Q: The target is a YhcH/YjgK/YiaL family protein from unclassified Anaerolineae: MIVDLLANSHLYRGLAPSIDRAFAYLRETDLAALEPGDYEIDGKNIFARALTYITRVPENGVWEAHRRYIDLQVMVLGDERVCYAPLSRLTPGAYDEAKDFLRLSGQGDVVTLSAGSFMLLWPTDGHMPCLAVNKPEPIKKVVIKIAVD

The starting binder is an antibody Fv: VH: DVQLQESGPSLVKPSQTLSLTCSVTGDSVRNNNTSWIRKFPGNRLEYMGFVSIFYPDEYNPSLKSRISITRDTSKNQYYLDLNSVTTEDTATYYCANTLNGYWGQGTLVTVSA VL: DIVLTQSPATLSVTPGNSVSLSCRASQSVGSLLHWYQQKSHESPRLLIKYATTLVSGIPSRFSGSGSGTDFTLSINSVETEDFGMYFCQQNFGGPSTFGGGTKLEIK

Where do they meet?

A: Mainly along the target's helical stretch from D20 to E28 and the residues just beyond it, beside a nonpolar patch that includes L6, L31 and V76. All structures and outcomes here are computed, not measured. Antibody residues carry H: or L: for the heavy or light chain, target residues have no prefix, and numbering is sequential along each chain. The parent sequence is the best design so far.

Q: What does H:N31R + L:F92D do?

A: It is predicted to bind about as well as the parent sequence. In CDR-L3, L:D92 trades packing against R13 for a salt bridge. In CDR-H1, H:R31 loses the asparagine's backbone hydrogen bond to D30 and its packing against L34. Gain and loss may cancel, and neither change is kept.

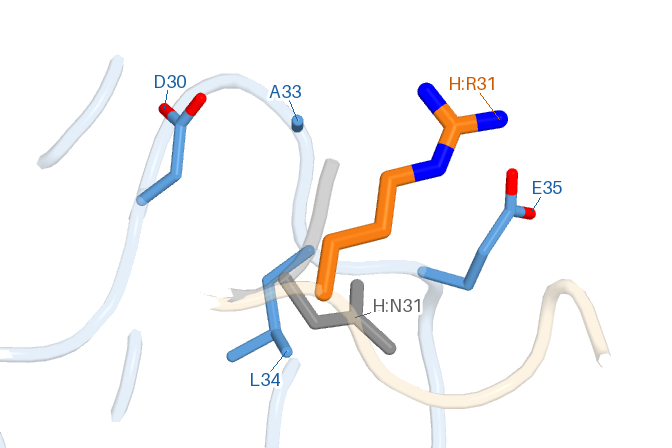
H:N31R near D30, A33 and L34, with the old side chain gray, the new one orange and target residues blue. In every panel, a dashed line is a polar contact in that particular model; the text goes by what most predictions agree on, which may be fewer bonds.

Q: And H:T98Y, in CDR-H3?

A: It comes out level in the prediction and is not kept. The threonine has no stable contact, while the tyrosine hydrogen-bonds to E28 and rests against it. The contacts don't explain why this brings no gain.

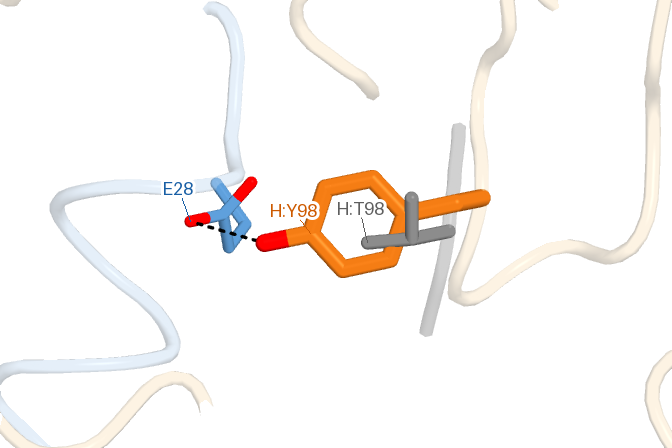
H:T98Y beside E28.

Q: What about H:F54V, in CDR-H2?

A: This variant is predicted to bind far worse. The phenylalanine nestles against L6, L31, V76 and G116; with valine, no reliable complex emerges. Valine is nonpolar too, but probably too short to cover the patch.

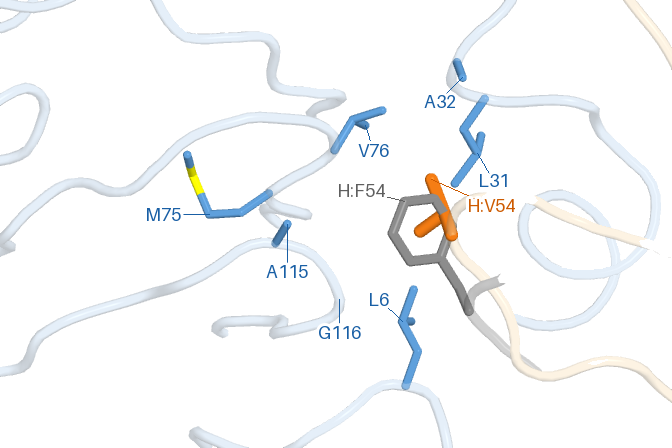
H:F54V among L6, L31, V76 and G116.

Q: How does H:R30S + H:N33A fare?

A: It comes out far behind in the prediction. Serine gives up the salt bridge to E35, and alanine loses hydrogen bonds to the backbone of R27, E28 and T29. The bond from H:N31 to D30 also goes. CDR-H1 seems to loosen, though either change could be responsible.

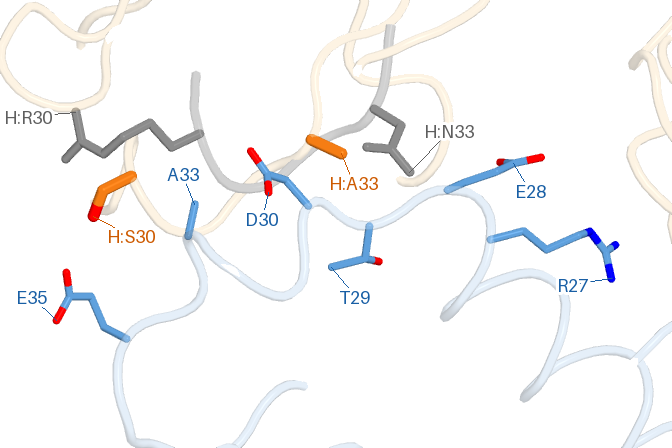
H:R30S + H:N33A with R27, E28, T29 and E35.

Q: And H:N31Y + H:Y55R?

A: It is predicted to bind far worse, with no trustworthy placement on the target. In the parent sequence, H:N31 bonds to D30 and H:Y55, in CDR-H2, lies against L6, L26 and R27. Arginine may be a poor match for two leucines and another positive charge.

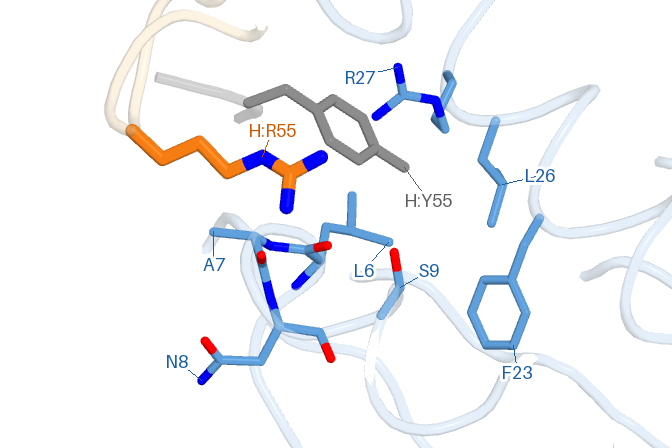
H:Y55R laid onto the parent sequence's pose, near L6, L26 and R27.

Q: What about H:N31D + H:Y55R?

A: This too comes out far behind in the prediction, without a dependable pose. Suspicion falls on the shared arginine, but both variants also replace H:N31.

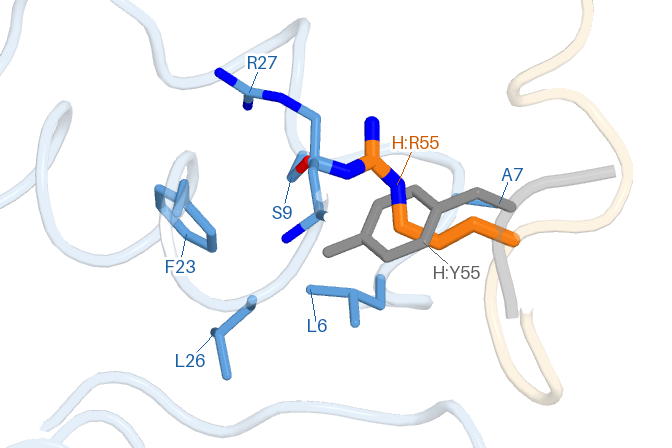
H:Y55R with L6, F23, L26 and R27.

Q: What happens with H:Y55S + L:F92Y?

A: The pair is predicted to bind far worse, and its docking is uncertain. L:Y92 preserves a ring at the position facing R13, whereas H:S55 removes the one covering L6, L26 and R27, making it the likelier cause.

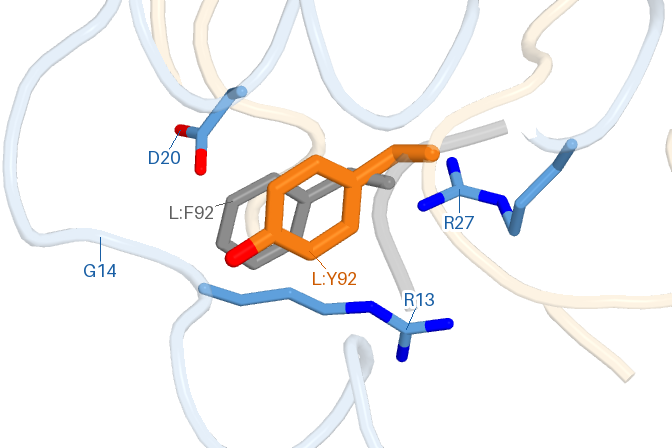
L:F92Y near R13 and D20.

Q: And H:P56Q?

A: In the prediction it comes out far behind, with no convincing complex. The proline only grazes A7, so contacts don't explain this. Its rigidity may shape CDR-H2 for the neighboring aromatics.

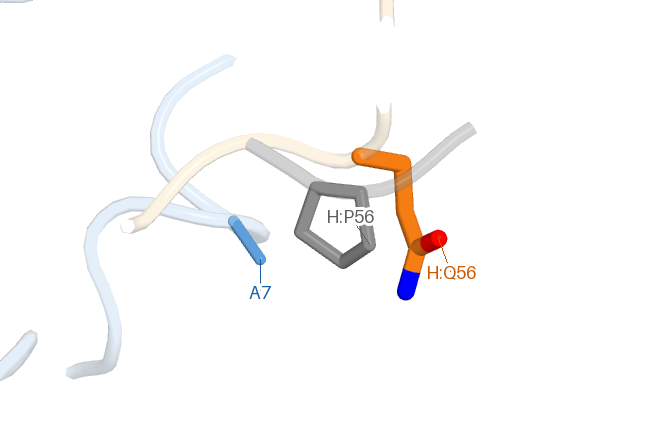
H:P56Q beside A7.

Q: What does H:E58Q do in the same loop?

A: It is predicted to bind far worse and cannot be placed reliably. The glutamate only brushes R27, but its negative charge may help near that arginine, and glutamine is neutral.

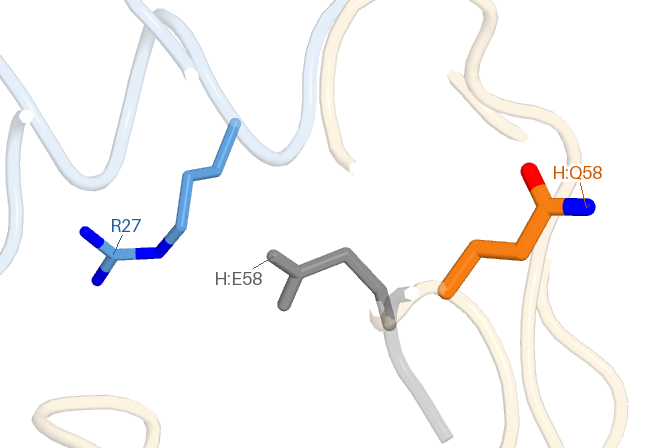
H:E58Q beside R27.

Q: How about H:T98Y + L:F92Y?

A: This variant comes out ahead in the prediction and becomes the parent sequence. H:Y98 adds a hydrogen bond and packing with E28. L:Y92 keeps the phenylalanine's R13 contacts and also reaches D20, while H:F50 loses contact with R27. Since H:T98Y alone is level, the gain may come from L:F92Y or from the combination.

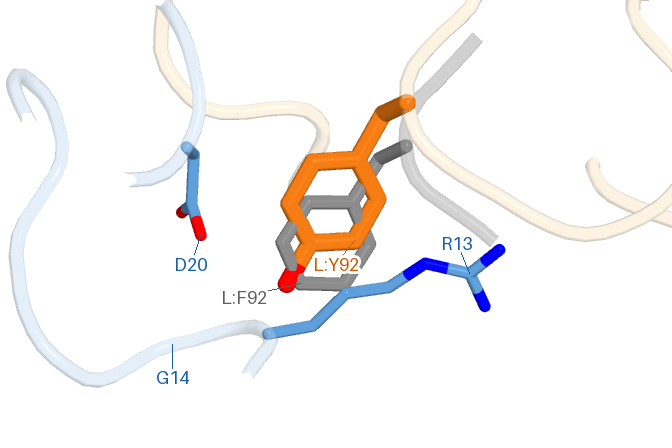
L:F92Y with R13, G14 and D20.

Q: From there, H:R30K + H:Y55S?

A: It is predicted to bind far worse, leaving no credible pose. H:R30 only skims the target in this parent sequence, so losing the H:Y55 ring against L6, L26 and R27 probably matters more.

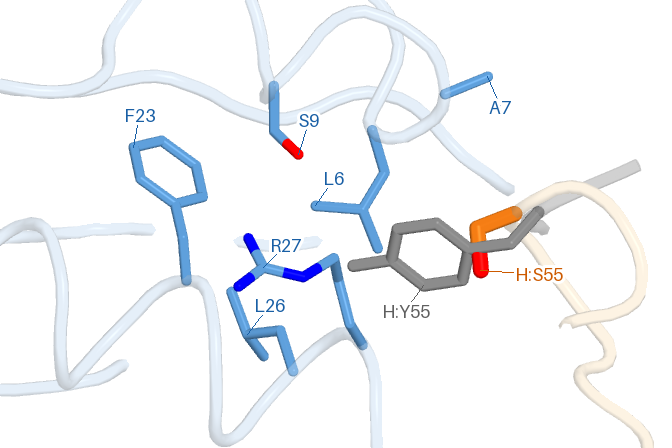
H:Y55S near L6, L26 and R27.

Q: And H:E58V + L:Y92N?

A: That comes out behind in the prediction. Valine removes the salt bridge that H:E58 now makes with R27. L:N92 keeps the backbone bond to R13 but loses the ring's packing against R13 and D20. Hydrogen bonds from H:N31 and H:N33 also disappear, so the cost may be spread across loops.

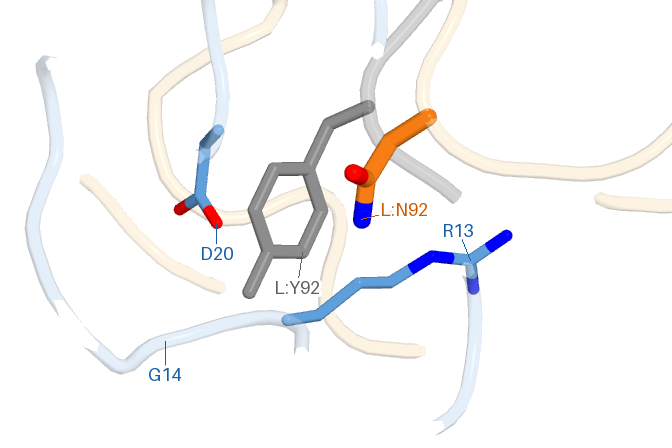
L:Y92N near R13 and D20.

Q: What about L:G30S, in CDR-L1?

A: It is predicted to bind better and joins the parent sequence. Glycine makes no lasting contact, whereas serine sits against D20 and hydrogen-bonds to it. A small hydroxyl side chain plausibly suits that carboxylate.

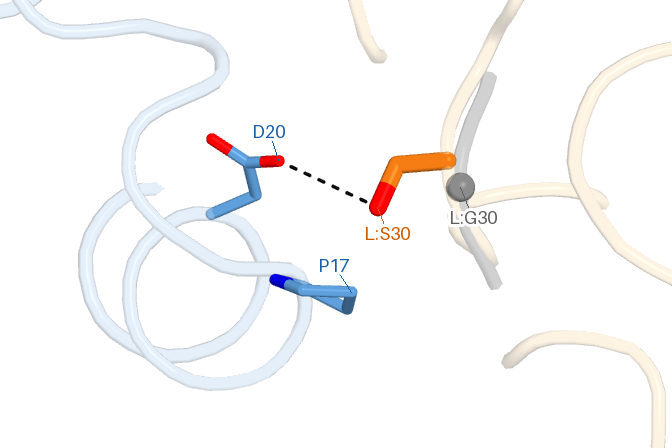
L:G30S with P17 and D20.

Q: And next door, L:S31V?

A: Predicted binding is about the same, so the serine stays. Valine adds packing against P17 and R21 where serine has none, and H:R30 regains its salt bridge to E35. Extra contacts need not mean a better design.

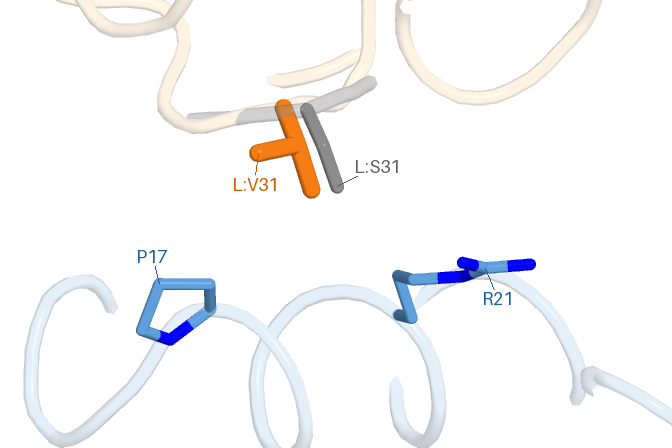
L:S31V with P17 and R21.

Q: How does H:F54R + H:Y98F do?

A: It comes out far behind in the prediction. Arginine touches V76 and bonds to its backbone but abandons L6, L31, A115 and G116. H:F98, lacking the hydroxyl, loses the hydrogen bond to E28. Both may hurt, although H:F54V already suggests that the patch needs a large nonpolar group.

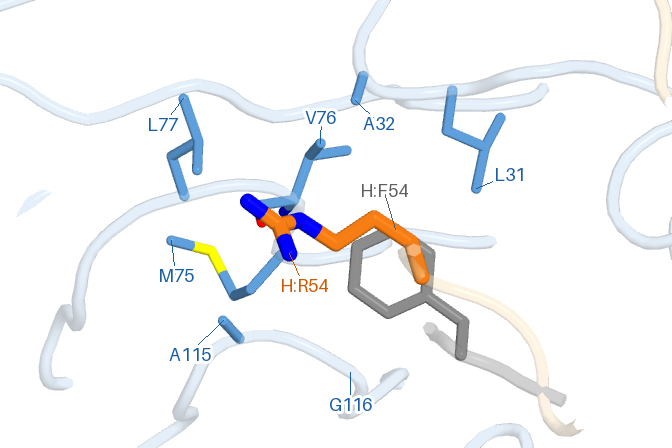
H:F54R among L31, V76, A115 and G116.

Q: And H:Y55R + L:G93L?

A: This variant is predicted to bind far worse. Leucine packs against R13, which glycine hardly reaches, but H:R55 leaves L6, L26 and R27 and merely grazes A7. The hydrogen bonds of CDR-H1 also rearrange. Losing the tyrosine is again the likely cause.

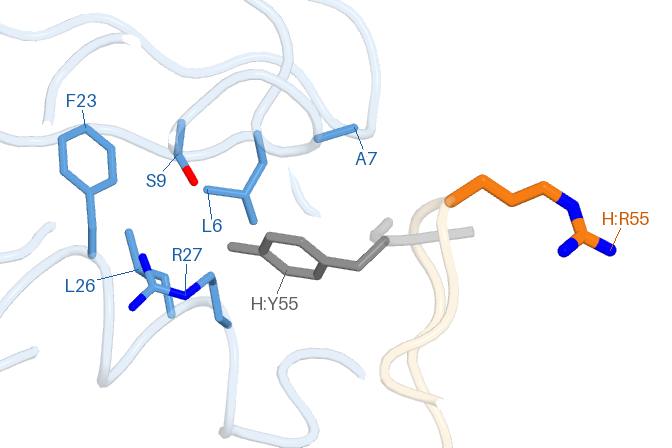
H:Y55R near L6, A7, L26 and R27.

Q: Which design is best overall?

A: The one carrying H:T98Y + L:G30S + L:F92Y: VH: DVQLQESGPSLVKPSQTLSLTCSVTGDSVRNNNTSWIRKFPGNRLEYMGFVSIFYPDEYNPSLKSRISITRDTSKNQYYLDLNSVTTEDTATYYCANYLNGYWGQGTLVTVSA VL: DIVLTQSPATLSVTPGNSVSLSCRASQSVSSLLHWYQQKSHESPRLLIKYATTLVSGIPSRFSGSGSGTDFTLSINSVETEDFGMYFCQQNYGGPSTFGGGTKLEIK

It is predicted to bind better than the start, with moderate confidence in the modelled interface.

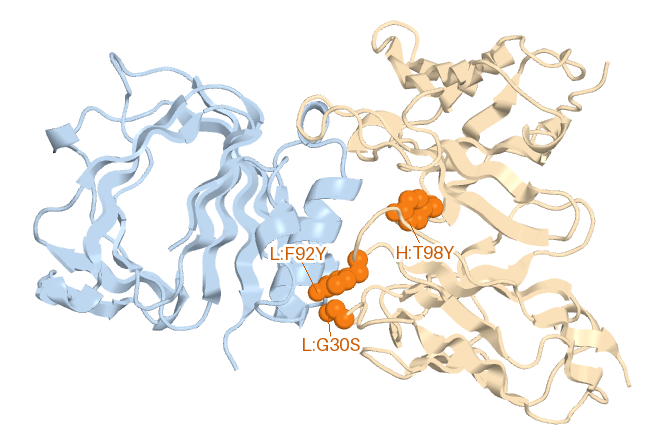
The final complex, target pale blue and binder pale orange, with H:T98Y, L:G30S and L:F92Y as orange spheres.

Q: So what does this target want from a binder?

A: The predictions favor aromatic rings on the nonpolar patch: H:F54 against L6, L31 and V76, and H:Y55 against L6, L26 and R27. Every variant replacing either falls far behind, although H:Y55 is never changed alone. Nearby, they favor keeping the rigid H:P56 and the acidic H:E58.

Around that core, they favor polar partners: H:N31 and H:N33 along the backbone from R27 to D30, a small hydroxyl at L:S30 for D20, and the tyrosines H:Y98 and L:Y92 together, facing E28 and R13 with D20, respectively.

They argue against small or positively charged replacements for the CDR-H2 aromatics, against trimming H:R30 and H:N33 together, and against assuming that a residue with little contact is free to change.